# Mutating a nanobody against a CopG family regulator

The target was a CopG family transcriptional regulator from a Betaproteobacteria bacterium.

Target sequence: MNIGYVALTIPDDVVTWINGHFREIDRATAIGLLEDAVDEWDKPVEARLLRCLVIGARGDIDRLSDLVEELRIDNEDVILSGEYESRGGDLVKVRDLNEPLGDS

Starting nanobody, numbered sequentially: QVQLQESGGGLVQPGGSLRLSCAASGFTLSDYNNRWYRQAPGEEREFVAFISSGGSRTNYADSVKGRFTISRDNGKNTLYLQMNSLKPEDTAVYFCVAFHPFEKKSWGQGTQVTVSS

Modelled complex:
């Protein structure tokens, strides 16, 4: 990359996830929120973090908006929302979102 | 039952100071990242300050850097916002927020800060 912050496209697996888990009326908004994060921020947003956003949102567009705003401040809670679950009061890692989202 | 209660707002002259408090009950503030937001009438809510769960990282909106300080007293389970050199544009309702990674944000009722001559 020759120009510092290059706009990353939204990964195909994330787009597929949105289309499968968000209401049809919310999908364009969800894509737009992620495109804003990729295009407007000073640092590249890793694919892992984009996966955390859509997984953590659980198909809820308002939750996605909250998580995107949170990622502008700090990524710790976004990673927890996507990669972890609470089981009996303990945080348990249940996903490795450095890997693409899949249906397998 | 999780609750956040803000207090310490009031009327202050420009250049004055206020200290806001946010008492948490039903959960431990230091298990989560904590934030202050504000909202002026007819405007969207605006991020003000952040403190991490461990207390080692803080962040501020550019409009308040150098004037506001976020802190937390874990023994009292209370979040604070020290506001110095207050300006009329700081007039807003101030809200504390504890972000929970698995639940939607909860907002308190807020505390009014009015900066006026």

All structures, and every effect on binding, were computed rather than measured.

## 1. K105T

Lys105 in CDR3 became threonine. The starting nanobody, the first reference, had no reliable placement from which to read contacts. Predicted affinity was much higher, and this mutant became the reference. Thr105 hydrogen-bonded to the target's Arg63 and Asp66 and rested against Asp66. A short hydroxyl side chain probably fitted better beside Arg63 than a long, positive one.

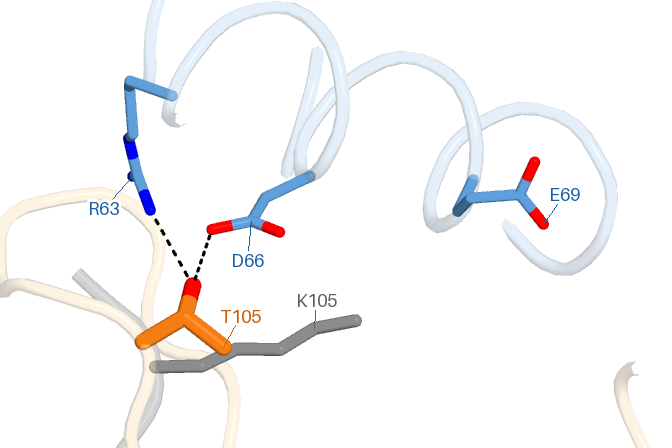
K105T near target Arg63, Asp66 and Glu69, with the old side chain gray, the new one orange and target residues blue. These views use one predicted model apiece and draw its polar contacts as dashes; the text counts only contacts that most of the models share.

## 2. P101R

Arginine replaced CDR3's Pro101, which touched target Asp77, Leu80 and Ser81 and hydrogen-bonded through its backbone to Arg63 and Ser81. The mutation was predicted to destabilize the complex greatly and was dropped. Arg101 kept the backbone bonds and gained a salt bridge to Asp77, but no longer lay against Ser81. Losing that fit, or proline's rigidity, may have outweighed the charge pairing.

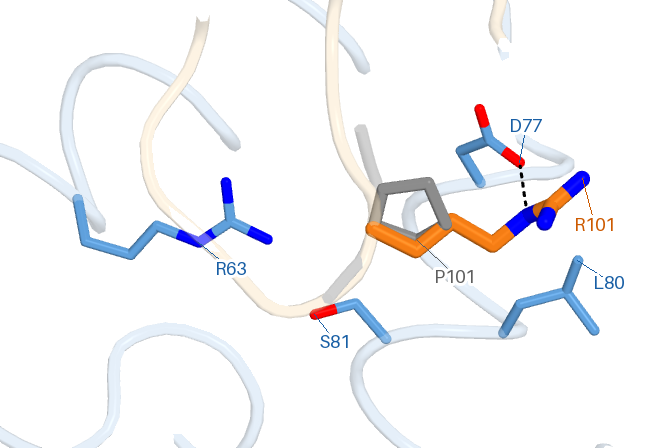
P101R with target Arg63, Asp77, Leu80 and Ser81.

## 3. T105R

Thr105, hydrogen-bonded to target Arg63 and Asp66, became arginine. Predicted affinity was far lower, so threonine stayed. Arg105 touched Asp66, bonded to its backbone and formed a salt bridge with target Glu70, but the Arg63 bond was gone. Binder Arg35 gained a salt bridge to target Asp77, while binder Asn33 lost its Glu70 bond. The longer side chain apparently disturbed the polar network.

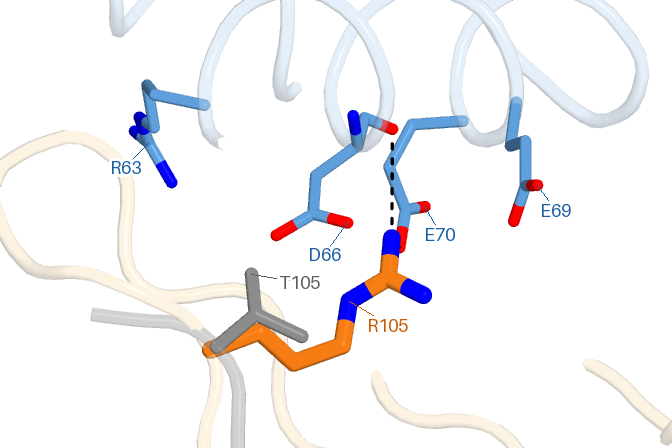
T105R with target Arg63, Asp66, Glu69 and Glu70.

## 4. F50W, P101R, E103Y, K104R

Four residues changed together. In CDR2, Phe50 touched target Ile73. In CDR3, Pro101 contacted target Arg63, Asp77, Leu80 and Ser81, Glu103 bonded to Arg63 through its backbone, and Lys104 had no lasting partner. The combination was predicted to boost binding strongly and became the reference.

Trp50 lay against target Ile73 and Asp74 and hydrogen-bonded to Glu70. Arg101 kept proline's contacts and added an Asp77 salt bridge, Tyr103 kept the backbone bond, and Arg104 remained unengaged. Binder Phe99 and Phe102 gained contact with target Asp66 and Ser81, respectively. Binder Arg35 left Ile73, Phe102 left Leu80, and Thr105 lost its Arg63 bond.

The larger, hydrogen-bonding indole may have helped, as may removing a negative charge near an acidic surface. No mutation could be credited alone, and P101R had been unfavorable by itself.

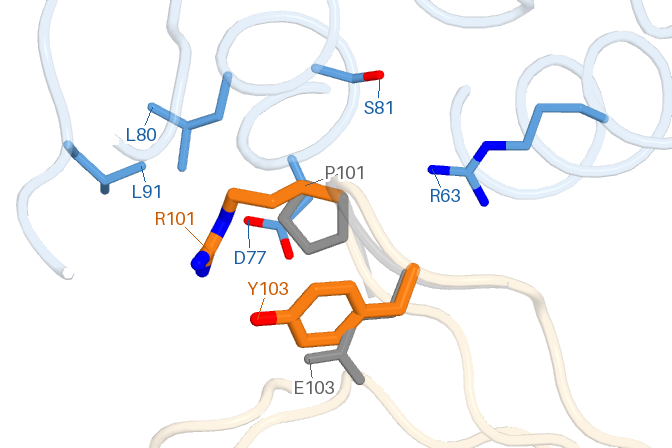
P101R and E103Y with target Arg63, Asp77, Leu80, Ser81 and Leu91.

## 5. N33A, R57K, F99Y, Y103D

This mutant altered all three loops. Asn33 in CDR1 hydrogen-bonded to target Glu70 and Asp77, and Arg57 in CDR2 formed salt bridges with target Asp74 and Glu76. Phe99 sat against target Arg63, Asp66, Leu67 and Glu70, while Tyr103's backbone bonded to Arg63. Predicted affinity fell sharply, and the reference stood. The mutant could not be placed reliably, leaving the cause unclear, though alanine could not have made Asn33's side-chain bonds.

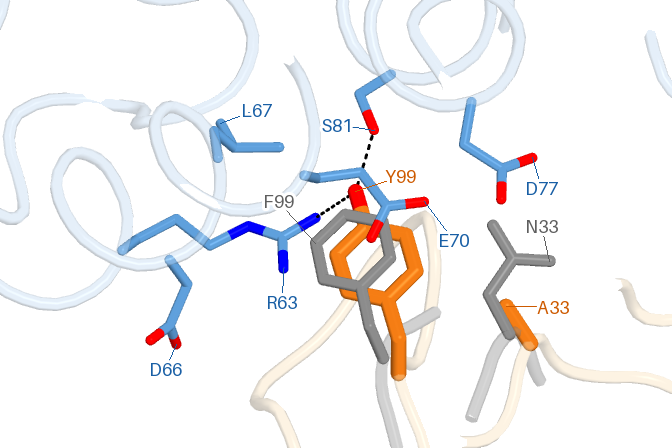
F99Y and N33A with target Arg63, Asp66, Leu67, Glu70, Asp77 and Ser81.

## 6. N59D, F99T, R101I, T105Q

Before these mutations, Asn59 in CDR2 touched target Ile73 and bonded to its backbone. Phe99 covered the target helix around Leu67, Arg101 paired with target Asp77, and Thr105 bonded to target Asp66. The set was predicted to diminish binding severely and was discarded. No dependable arrangement emerged. Removing an aromatic ring and making the binder more negative were both plausible causes.

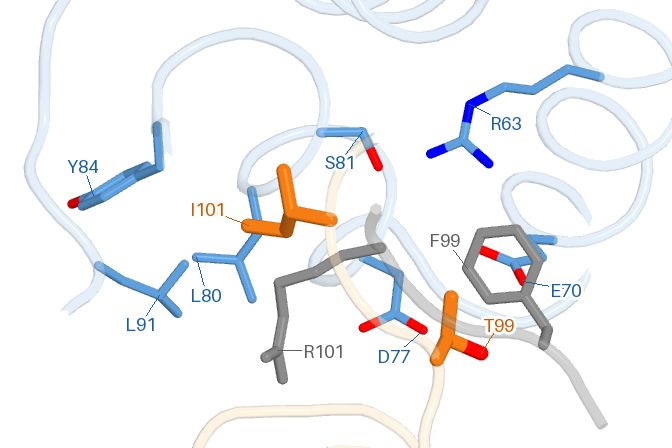
R101I and F99T with target Arg63, Glu70, Asp77, Leu80, Ser81, Tyr84 and Leu91.

## 7. R101G

Glycine replaced Arg101, whose side chain paired with target Asp77 and touched Leu80 and Ser81. A large destabilization was predicted, and arginine was retained. The mutant's position on the target was uncertain. Glycine removed the side chain and probably loosened the backbone that had bonded to target Arg63 and Ser81.

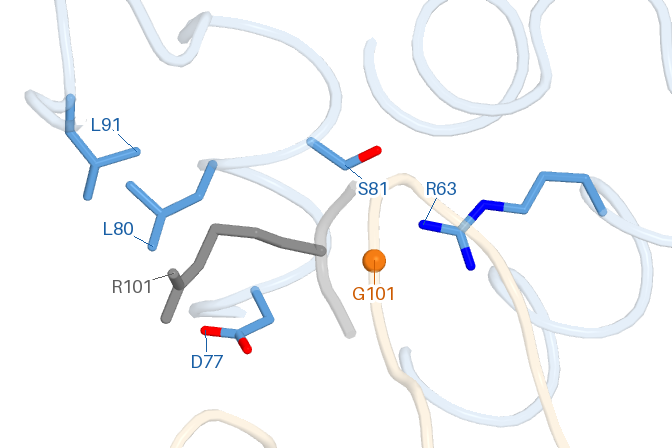
R101G laid onto the earlier design's pose, with target Arg63, Asp77, Leu80, Ser81 and Leu91.

## 8. N33D

Asn33, hydrogen-bonded to target Glu70 and Asp77, became aspartate. With much lower predicted affinity, the mutant was set aside. Asp33 sat near the target's Glu70, Asp74 and Asp77, so charge repulsion was the likely cause. Binder Arg35 and Phe99 gained contact with target Ile73 and Asp77, respectively, but Trp50 lost its Glu70 bond, Asn59 its packing against Ile73, and Phe99 its contact with target Asp66.

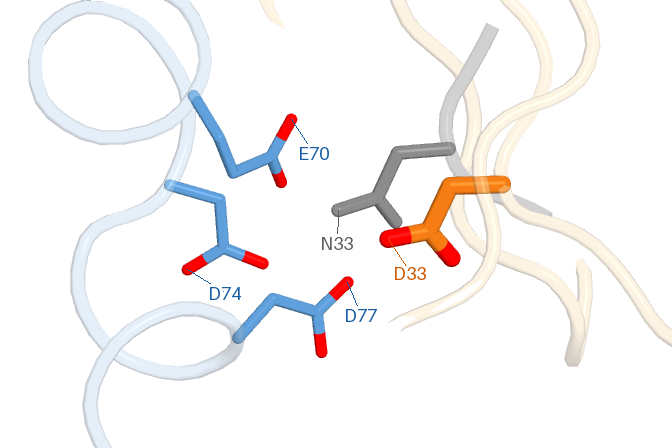
N33D with target Glu70, Asp74 and Asp77.

## 9. R35K

Lysine replaced CDR1's Arg35, which formed a salt bridge with target Glu70. The mutation was predicted to stabilize the complex and was carried into the reference. Lys35 made the same salt bridge, so the contacts did not explain the gain.

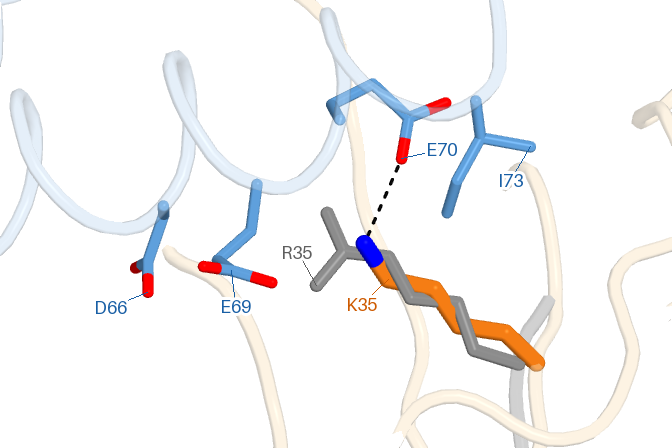
R35K with target Asp66, Glu69, Glu70 and Ile73.

## 10. T105R

Thr105, which touched and bonded to target Asp66, became arginine, this time in the Lys35 reference. Predicted affinity dropped steeply, and threonine remained. No trustworthy placement was found. As in mutant 3, the site seemed poorly suited to a long, positive side chain.

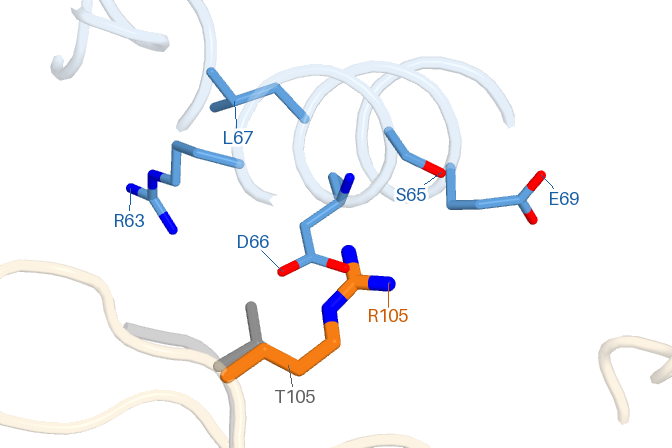
T105R laid onto the earlier design's pose, with target Arg63, Ser65, Asp66, Leu67 and Glu69.

## 11. W50I, R57H, F99N, T105H

The replaced residues spanned the target's acidic stretch: Trp50 met Glu70, Ile73 and Asp74, Arg57 paired with Asp74 and Glu76, Phe99 covered Leu67 and its neighbors, and Thr105 bonded to Asp66. The mutations were predicted to destabilize the complex greatly, and none was kept. New contacts could not be assigned, but losing aromatic surface and a positive charge together probably contributed.

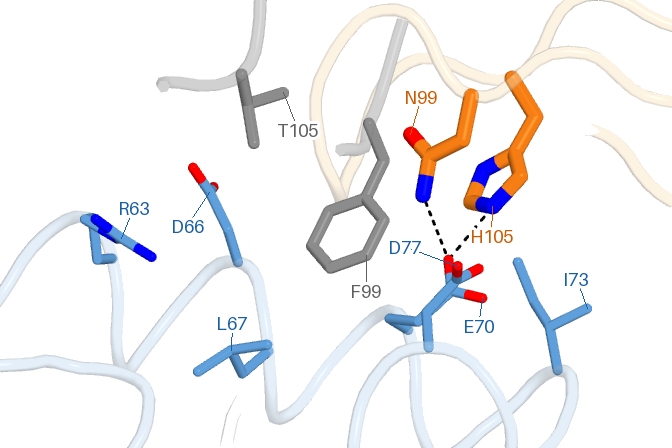
F99N and T105H with target Arg63, Asp66, Leu67, Glu70, Ile73 and Asp77.

## 12. F99M

Methionine replaced Phe99, whose ring lay against target Arg63, Asp66, Leu67 and Glu70. Predicted affinity was lower, and the reference was unchanged. Met99 reached only Leu67 and Glu70. A flexible chain apparently covered this helix face less well than a flat ring.

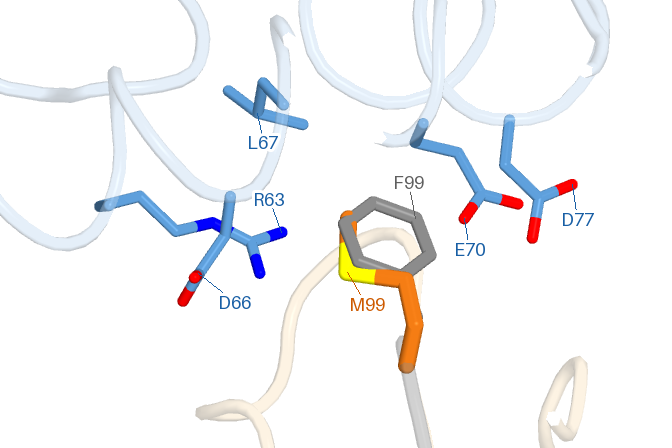
F99M with target Arg63, Asp66, Leu67, Glu70 and Asp77.

## 13. W50R

Trp50, which bonded to target Glu70 and touched Ile73 and Asp74, became arginine. This was predicted to diminish binding, so tryptophan stayed. Arg50 formed salt bridges with Glu70 and Asp74 and still touched Ile73, but binder Asn59 lost its bond to the Ile73 backbone. The indole's shape seemed to matter more than added charge.

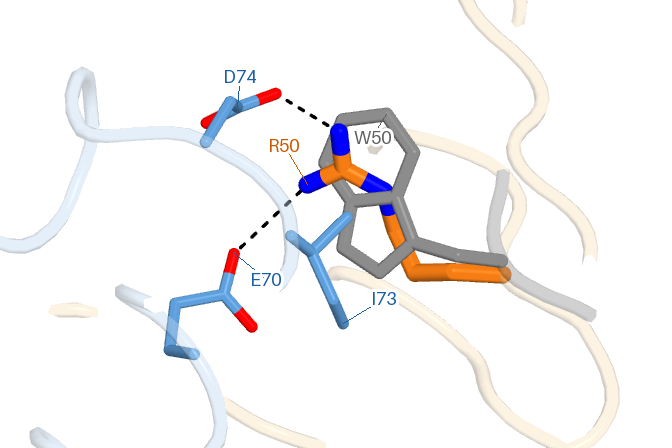
W50R with target Glu70, Ile73 and Asp74.

## 14. F99L

Leucine took the place of Phe99, which contacted target Arg63, Asp66, Leu67 and Glu70. The mutant had far lower predicted affinity and was dropped. It adopted no well-defined position on the target. As with methionine, hydrophobicity alone appeared insufficient, and leucine's branching may have fitted even less well.

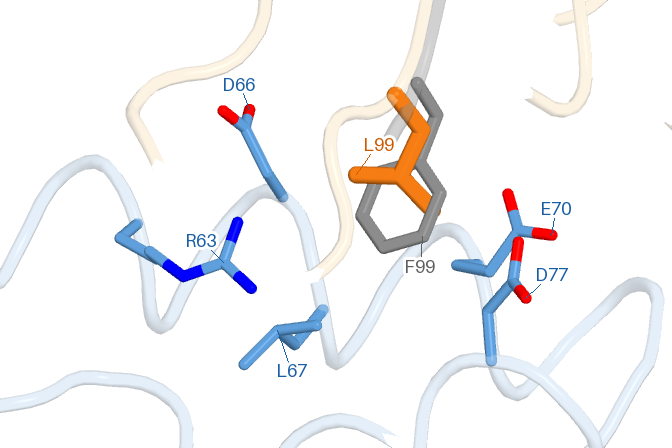
F99L with target Arg63, Asp66, Leu67, Glu70 and Asp77.

## 15. N33Y, R101K, F102M, Y103V

Among the residues mutated, CDR3's Phe102 nestled against target Ser81, Tyr84, Glu85, Ser86 and Leu91. Asn33 bonded to target Glu70 and Asp77, Arg101 paired with Asp77, and Tyr103's backbone bonded to target Arg63. A large loss of binding was predicted, and the reference held. The geometry was too uncertain to read, but crowding at position 33 or loss of the Phe102 ring could have contributed.

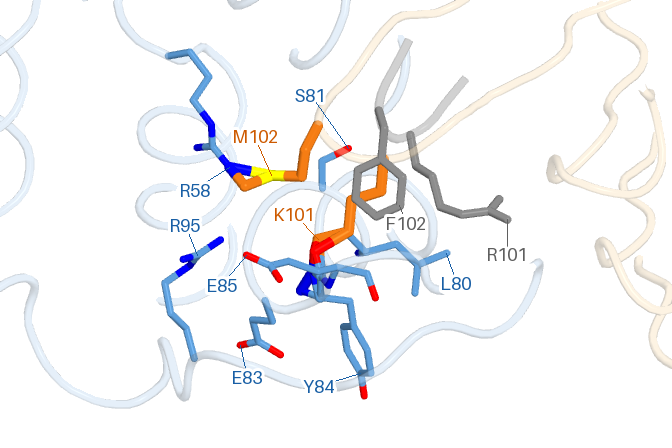
R101K and F102M with target Arg58, Leu80, Ser81, Glu83, Tyr84, Glu85 and Arg95.

## 16. N33K, W50H, R57Y, F99W

This set replaced Asn33, Trp50 and Arg57, which between them engaged target Glu70, Ile73, Asp74, Glu76 and Asp77, and Phe99, which lay over target Leu67. Predicted affinity was much lower, and the set was discarded.

Lys33 formed salt bridges with Glu70, Asp74 and Asp77, but His50 touched only Ile73 and Tyr57 had no lasting partner. Trp99 bonded to target Asp66 and lay against Glu70 and Asp77, leaving Arg63 and Leu67. Binder Asn59 also lost hold of Ile73. The new salt bridges apparently could not offset these losses.

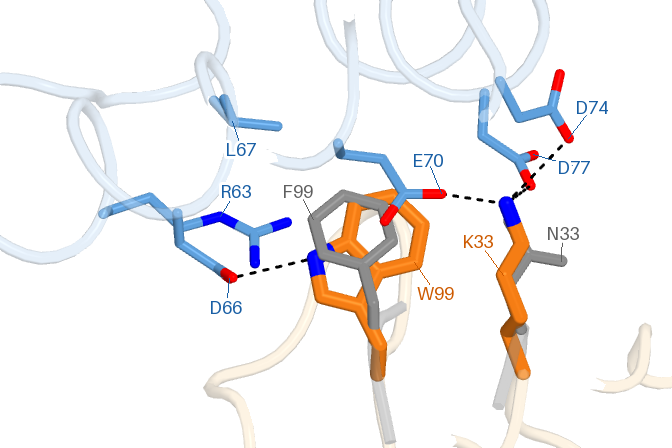
F99W and N33K with target Arg63, Asp66, Leu67, Glu70, Asp74 and Asp77.

## 17. K35Y

Tyrosine replaced Lys35, the salt-bridge partner of target Glu70. The mutation was predicted to destabilize the complex severely and was not kept. Tyr35 touched and hydrogen-bonded to Glu70, while binder Asn59 lost its bond to the target's Ile73 backbone. A bulky, neutral ring was probably a poor substitute for the charge pair.

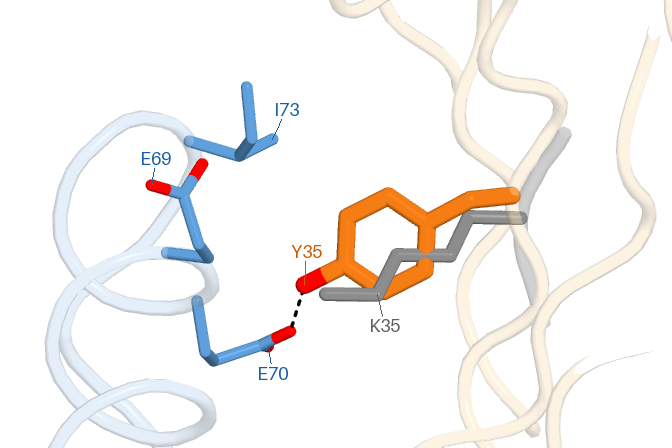
K35Y with target Glu69, Glu70 and Ile73.

## The final design and what the target wants

Mutant 9 was the best overall, with far higher predicted affinity than the start. It carried R35K, F50W, P101R, E103Y, K104R and K105T, and its interface was modelled with confidence.

Final sequence: QVQLQESGGGLVQPGGSLRLSCAASGFTLSDYNNKWYRQAPGEEREFVAWISSGGSRTNYADSVKGRFTISRDNGKNTLYLQMNSLKPEDTAVYFCVAFHRFYRTSWGQGTQVTVSS

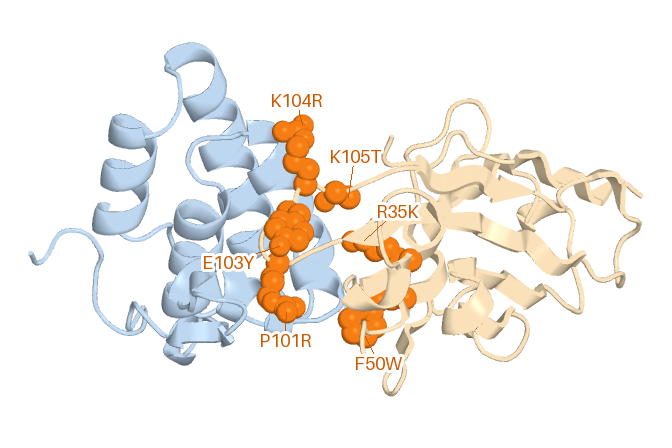
The final complex, with the target pale blue, the binder pale orange and side chains that differ from the start as orange spheres.

The predictions favored aromatic cover and well-placed polar groups on a largely acidic, helical surface. That meant Phe99 over target Leu67, Trp50 against target Ile73 alongside binder Phe47 and Asn59, and Phe102 on the neighboring strands, although Phe102 was never changed alone.

The target's acids were best met by neutral Asn33 at Glu70 and Asp77, Lys35 at Glu70, and small, polar Thr105 at Asp66. Binder Arg57 paired with target Asp74 and Glu76, Arg101 with Asp77, and framework Tyr37 bonded to target Glu69. The binder's backbone at positions 100, 101 and 103 held target Arg63.

The predictions disfavored an acid at 33, tyrosine at 35, aliphatic residues at 99 and glycine at 101. Extra positive charge was no general remedy: arginine at 50 or 105 could form new salt bridges yet lowered predicted affinity, and arginine at 101 entered the design only alongside other mutations.